Q: A tryptophan sits in a loop of this target, a transcriptional regulator, at the site an antibody Fv is designed to meet. Here are the sequences.

Target: MIEKASDATARSRWAPAPDQLPGDLTELTGPTQGTVVLPLHLAWSGLRAFDLGDEKLLLGMYRIVLLNGRREDYTCYLDAAQLIAHWPILRKMLGRGVRTVWEDRFAQLQPAAAA

Starting Fv: VH: QVQLPESGPRLVKPSETLSLTCSVSGESVSNYESIWTWIRQHPGKGLEWIGNINSRGRTIYSPSLKTRLTISIDTSKNQFYLRLNSATAADTAVYYCARYGSTLPDPVIAKDGMDVWGQGTTVTVSS VL: DIVMTQSPLSLPVTPGEPASISCRSSQSLQVAKGISLLDWYLQKPGQSPQLLIYLMSNRASGVPDRFSGSGSGTYFTLKISRVEAEDVGVYYCMQTIPGSFTFGQGTKVEIK

Computed backbone of the complex, before any changes:
């Protein structure tokens, strides 16, 4: 609901184009546990390894992939259930452009109270 | 398939700028998965990493060279470049370009390392 | 700055025998259990370096299985289970912590 009014303003240069997103969240079949080592092109500087058993590290990795990735990175590193479950926190970490593109595309990421 | 020939002047005078080109073939220099790298090897010595540049133009430089160093990309020519200002005899080396890169994403372990290297070009800094 | 120290610097070998090269880092390179940001390269005489091992223990494409890498957070080993004549050259470890890469000094392997 919120995405309808802000769609034009949310589409900034650095937000992914809509065709970069998966067609359906079920395409997101990334790991849900253990440690992930991101490739250097996603994790250019700073931390490269993320223990998904630690919620802060899971959120950190998801933010990096959502901000810097493309379709192949989303489907490789993100899990649909984890993305949906953590979206209330993630949406605050992504900025409006990225957040709105994902929320406009996927009903599962929209707040249930939004009218 | 992917080839990375280095080119540039073989002789550079002290205080002048050392400038090298890496011509990339078999792959686009703007490939998101690839990191483009310069390495050098002093006579009779080991390898020294110089710096990296990614497809978005972000660079990371060796701290010892950072103040004199510029690495850049030209996507229209499919090349990336090394510039080292204020050359001294200590910059005499064989210079290599390389690709540091993952190919496709792997959720357990990203493929890493410098898996493609140029043949090297010798640069001598001398009066 | 992470210092990488190789040992030995010169390693005469007999074909058919095992060989081992060690590398120590001034800081931990471990990012997960069994995973450290450490590569191994071989530079054969007159050639450019070639990747042997990445992320401590993963063989690069085309590298024979007689090469193996292992280690801890600060101590790493490259092993050649049975040395062949083609294995001569200089072996380098390199740390790949984002922000700065560092090579070891190299270990020259020669047939004795």

How should I read the positions and outcomes?

A: Numbering is sequential along each chain. H: and L: mark the antibody's heavy and light chains, and unprefixed residues, like that tryptophan, W44, are the target's. Each variant is compared with the parent sequence, the best design so far. All structures and effects on binding are computed, and none has been tested experimentally.

Q: After I to H at position H:60, is the binder predicted to attach better?

A: Yes, it attaches better in the model and becomes the parent sequence. In CDR-H2, isoleucine only rests against W44. Histidine keeps that contact and adds hydrogen bonds to W44, including its backbone, which plausibly explains the gain. CDR-H3 also forms backbone hydrogen bonds with the strand residue V37.

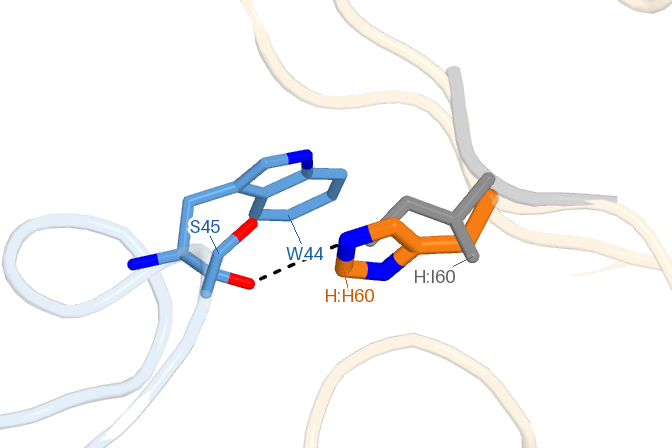
I to H at position H:60 beside W44 and S45, with the old binder overlaid on the new pose, the old side chain gray, the new orange and the target blue. Each close-up shows one of several predicted models, with close polar atoms joined by dashes; the text counts only contacts that most of the models share.

Q: Does Y to H at position H:100 leave predicted affinity intact?

A: Yes, predicted affinity is intact, and the parent sequence stays. Either ring lies against L40, so this CDR-H3 contact apparently does not require tyrosine.

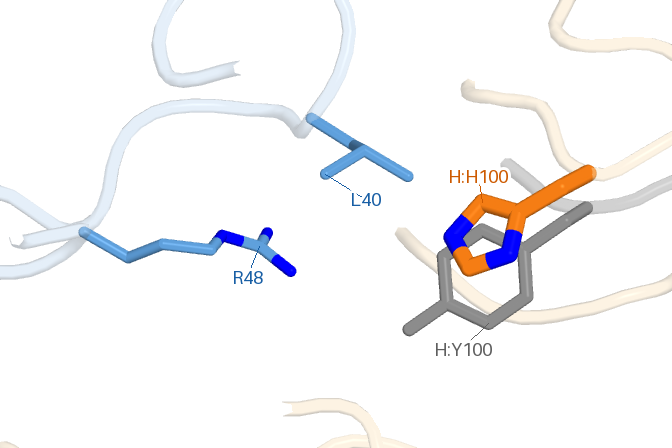
Y to H at position H:100, with L40 and R48.

Q: Give a verdict on H to W at position H:60 with I to F at position L:35: tighter, looser or the same?

A: Much looser, by prediction, so both are dropped. The parent's histidine hydrogen-bonds to W44, and its isoleucine touches V37. The variant has no reliable modeled placement. Larger rings may crowd the interface, but neither mutation can be singled out.

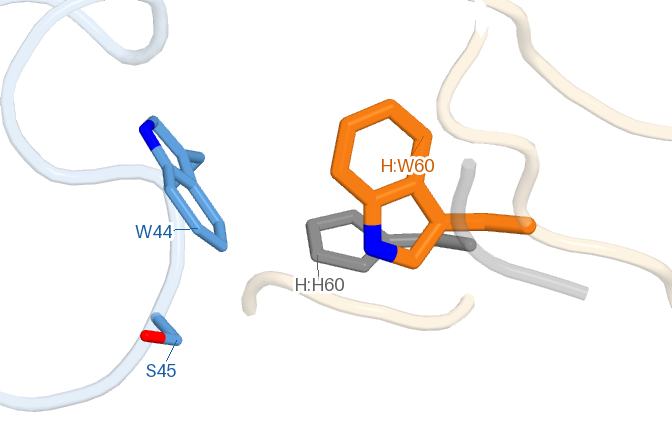
H to W at position H:60, with W44 and S45.

Q: Is A to S at position H:110 with D to E at position H:112 a predicted improvement?

A: Yes, a predicted improvement, and both carry forward. Serine loses alanine's backbone bond to V37 and only grazes P39 and Y77. Glutamate keeps the salt bridge to R48 with a longer side chain. That reach may let CDR-H3 settle differently, since H:S102 now hydrogen-bonds to L40 and H41, though the credit belongs to the pair.

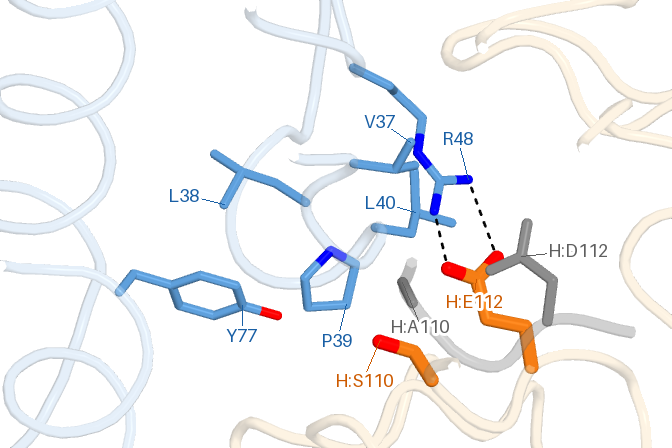
A to S at position H:110 and D to E at position H:112, with V37, P39, L40, R48 and Y77.

Q: Would H to I at position H:60 with E to D at position H:112 bind less well?

A: Yes, far less well in the prediction, and the parent sequence stands. Isoleucine still touches W44 but cannot hydrogen-bond through its side chain. Aspartate still pairs with R48, yet the pose shifts and H:S102 loses its bonds to L40 and H41. Keeping a salt bridge evidently does not guarantee the surrounding fit.

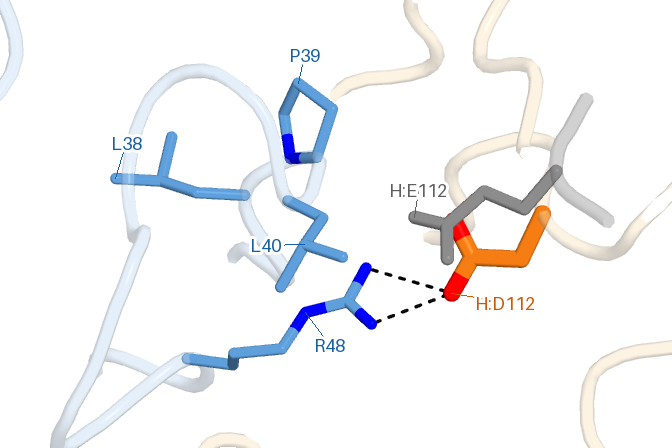
E to D at position H:112, with L38, P39, L40 and R48.

Q: Is binding impaired by E to L at position H:33 with L to I at position H:104?

A: Not at all; it is predicted to be enhanced, and this becomes the parent sequence. In CDR-H1, glutamate hardly reaches H41, whereas leucine sits against it, perhaps a better partner for that ring. H:I104 leaves the helical patch of E72, D73, C76 and Y77, which H:P105 now covers. H:S102 loses its bonds to L40 and H41, so the contacts explain the gain only partly.

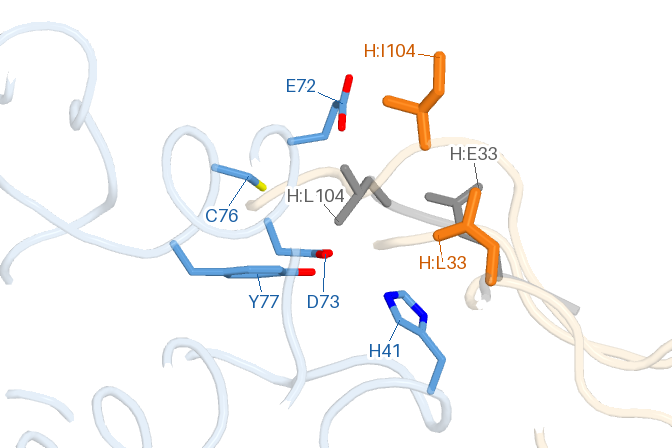
L to I at position H:104 and E to L at position H:33, with H41, E72, D73, C76 and Y77.

Q: Does the binder attach better after Y to L at position H:32, L to R at position H:33 and R to K at position H:56?

A: No, predicted attachment is about as before, and none is kept. Arginine at H:33 adds salt bridges to E72 and D73. However, H:32 loses its hydrogen bond to D73, and H:56 trades a bond to the L67 backbone for contact with W14. Gains and losses may cancel.

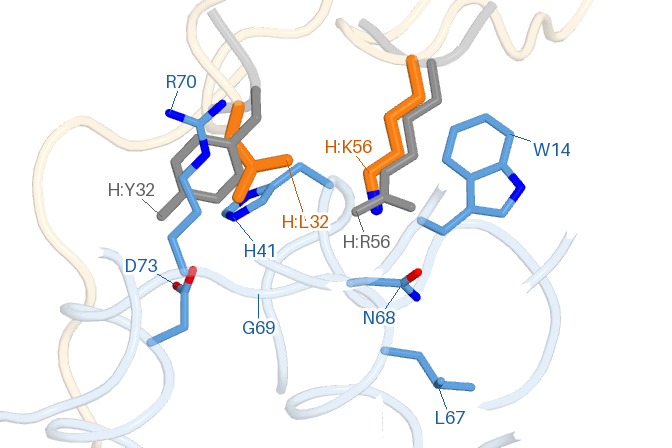
Y to L at position H:32 and R to K at position H:56, with W14, H41, L67, N68, R70 and D73.

Q: Is affinity intact after S to Y at position H:55 with I to V at position H:109?

A: Yes, computed affinity is about level, so the parent sequence stays. Tyrosine reaches W14, which serine does not, and H:R56 joins it there. Neither residue at H:109 holds a lasting contact. The extra aromatic contact brings no clear benefit here.

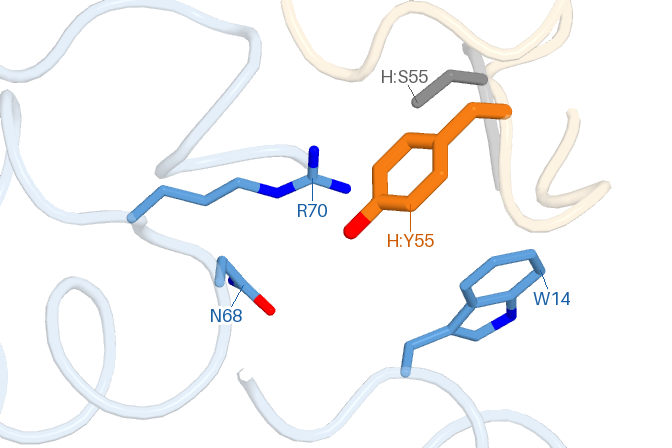
S to Y at position H:55, with W14, N68 and R70.

Q: Tighter, looser or the same for S to Y at position H:55, P to I at position H:105 and D to S at position H:106?

A: Tighter, by prediction, and all three enter the parent sequence. Tyrosine again meets W14. Isoleucine gives up proline's place on the helical patch, which H:I104 occupies again, and H:106 still only skims C76 and Y77. H:S102 regains hydrogen bonds to H41. Since the tyrosine brings no gain in the previous variant, I suspect CDR-H3 rearranges favorably without the rigid proline, but no mutation is isolated.

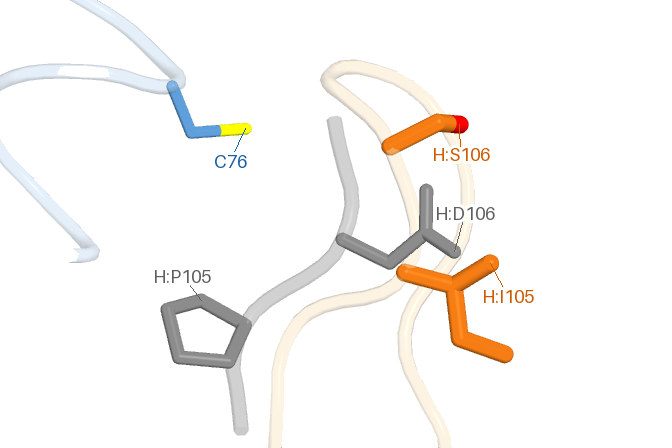
P to I at position H:105 and D to S at position H:106 near C76, with the old binder overlaid on the new pose.

Q: Is N to G at position H:54, with S to Y at position H:102 and T to I at position H:103, an improvement?

A: No, a predicted step backward, and it is set aside. Glycine, lacking a side chain, nearly loses W44. Tyrosine exchanges serine's bonds to H41 for contact with P39 and L40, while H:103 stays free of the target. The pose shifts, and H:Y32 loses its bond to D73. Tyrosine may be too bulky for serine's place.

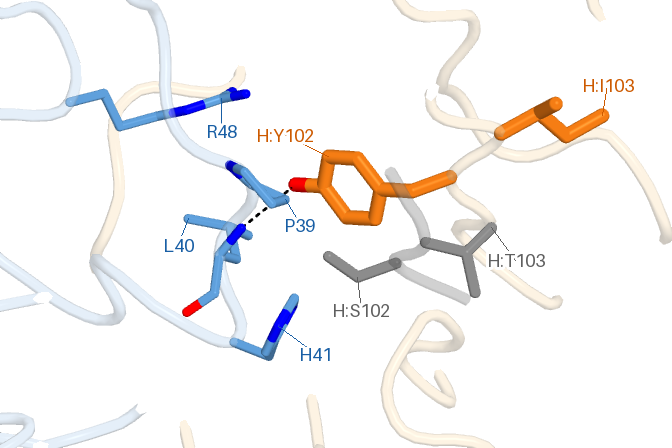
S to Y at position H:102 and T to I at position H:103, with P39, L40, H41 and R48.

Q: Would S to N at position H:106 bind less well?

A: No, it is expected to bind about as well, and serine stays. Both small polar residues merely brush C76 and Y77, so little seems to depend on the choice.

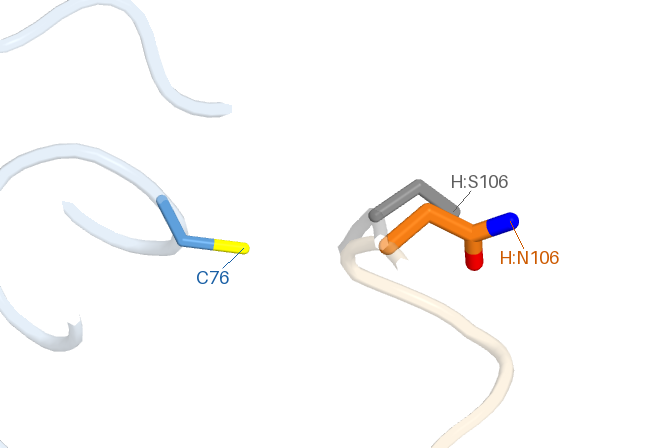
S to N at position H:106, with C76.

Q: Is binding impaired by Y to K at position H:32, L to H at position H:33 and S to D at position H:102?

A: Yes, modeled binding is impaired, and the parent sequence stands. Lysine replaces tyrosine's bond to D73 with salt bridges to E72 and D73, histidine leaves H41 to bond with E72, and aspartate still bonds to H41. Meanwhile H:R56 loses the L67 backbone and lies near the similarly charged R70. That repulsion and lost packing may outweigh the new charge pairs.

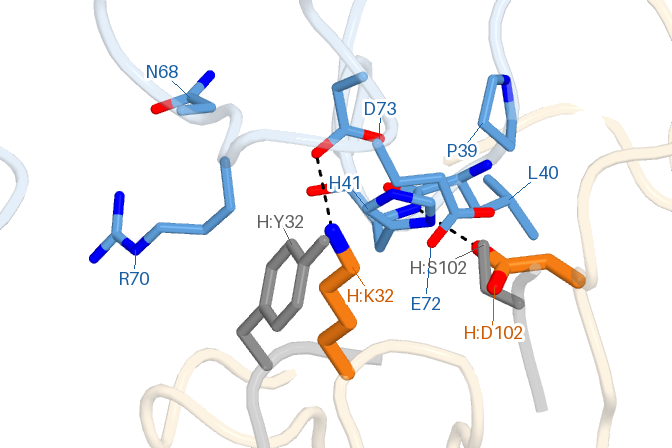
S to D at position H:102 and Y to K at position H:32, with L40, H41, R70, E72 and D73.

Q: Does the binder attach better after N to F at position H:52, I to L at position H:104 and S to E at position H:110?

A: No, it is predicted to attach less well, and none is kept. Phenylalanine adds L40 to its W44 contact, leucine covers the same helical patch, and glutamate still touches P39. The likely cost is indirect: H:P107 loses both P31 and its backbone bond to V37.

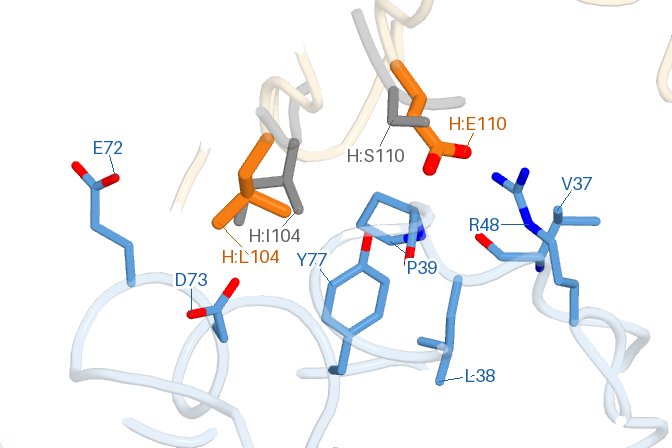
I to L at position H:104 and S to E at position H:110, with V37, P39, E72, D73 and Y77.

Q: Does affinity stay intact with N to F at position H:54, R to I at position H:56 and F to Y at position L:101?

A: No, predicted affinity drops, so the parent sequence remains. Isoleucine touches W14 and W44 but forfeits arginine's hydrogen bonds to W14, L67 and N68. Phenylalanine keeps contact with W44, yet H:I35 and H:N52 lose it, and H:H60 loses its bond to that backbone. L:101 scarcely meets L40 either way. Nonpolar bulk seems a poor substitute for this polar network.

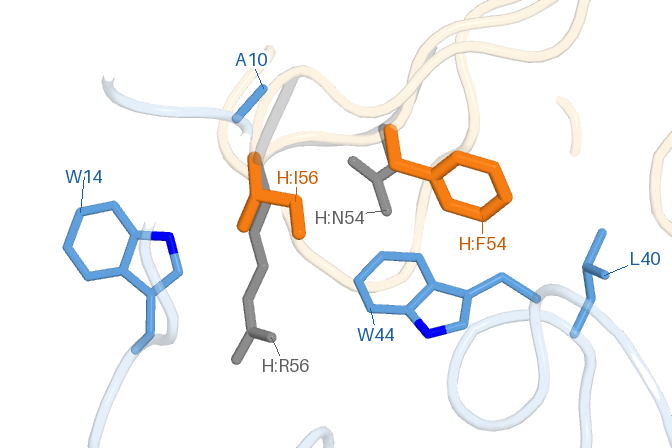
R to I at position H:56 and N to F at position H:54, with A10, W14, L40 and W44, the old binder overlaid on the new pose.

Q: What is the verdict on I to F at position H:104 with S to A at position H:106?

A: Looser, in the prediction, and both are dropped. Phenylalanine keeps E72, D73 and C76 but misses Y77, and alanine only skims C76. H:P107 again loses P31 and its bond to V37, along with Y77. The loop may need isoleucine's shape, though neither replacement of H:I104 comes alone.

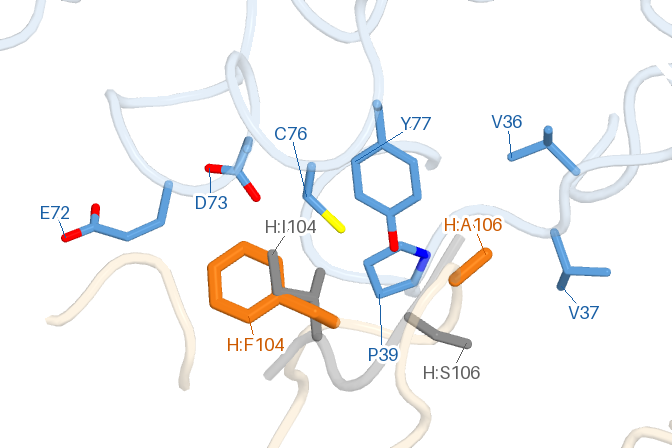
I to F at position H:104 and S to A at position H:106, with V37, E72, D73, C76 and Y77.

Q: Which design is best overall?

A: The ninth variant, predicted to bind far better than the start, with a confidently modeled interface. It carries H:L33, H:Y55, H:H60, H:I104, H:I105, H:S106, H:S110 and H:E112.

Its sequence: VH: QVQLPESGPRLVKPSETLSLTCSVSGESVSNYLSIWTWIRQHPGKGLEWIGNINYRGRTHYSPSLKTRLTISIDTSKNQFYLRLNSATAADTAVYYCARYGSTIISPVISKEGMDVWGQGTTVTVSS VL: DIVMTQSPLSLPVTPGEPASISCRSSQSLQVAKGISLLDWYLQKPGQSPQLLIYLMSNRASGVPDRFSGSGSGTYFTLKISRVEAEDVGVYYCMQTIPGSFTFGQGTKVEIK

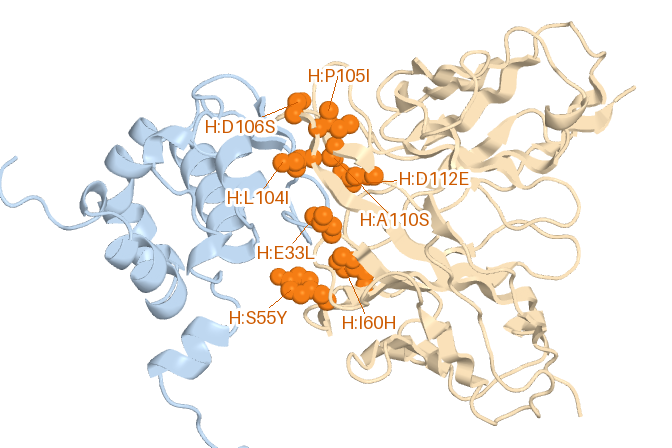
The final complex, with the target pale blue, the binder pale orange and side chains that differ from the start as orange spheres.

Q: What does this target want from a binder?

A: The predictions favor surrounding W44 with side chains that both pack and hydrogen-bond. Histidine at H:60 is the clearest case, supported by asparagines at H:52 and H:54, with arginine at H:56 bonding to W14, L67 and N68. Around H41, they favor tyrosine at H:32, leucine at H:33 and a small hydrogen-bonding serine at H:102. In CDR-H3, they favor isoleucine at H:104 on the helical patch, H:P107 bonded to the V37 backbone and glutamate at H:112 paired with R48, though most of this evidence comes from combined mutations.

H:100 tolerates histidine, and H:106 asparagine. The predictions discourage combinations that bring larger rings beside W44, remove hydrogen bonds there or dislodge H:P107, and they show no net reward for added salt bridges to E72 and D73.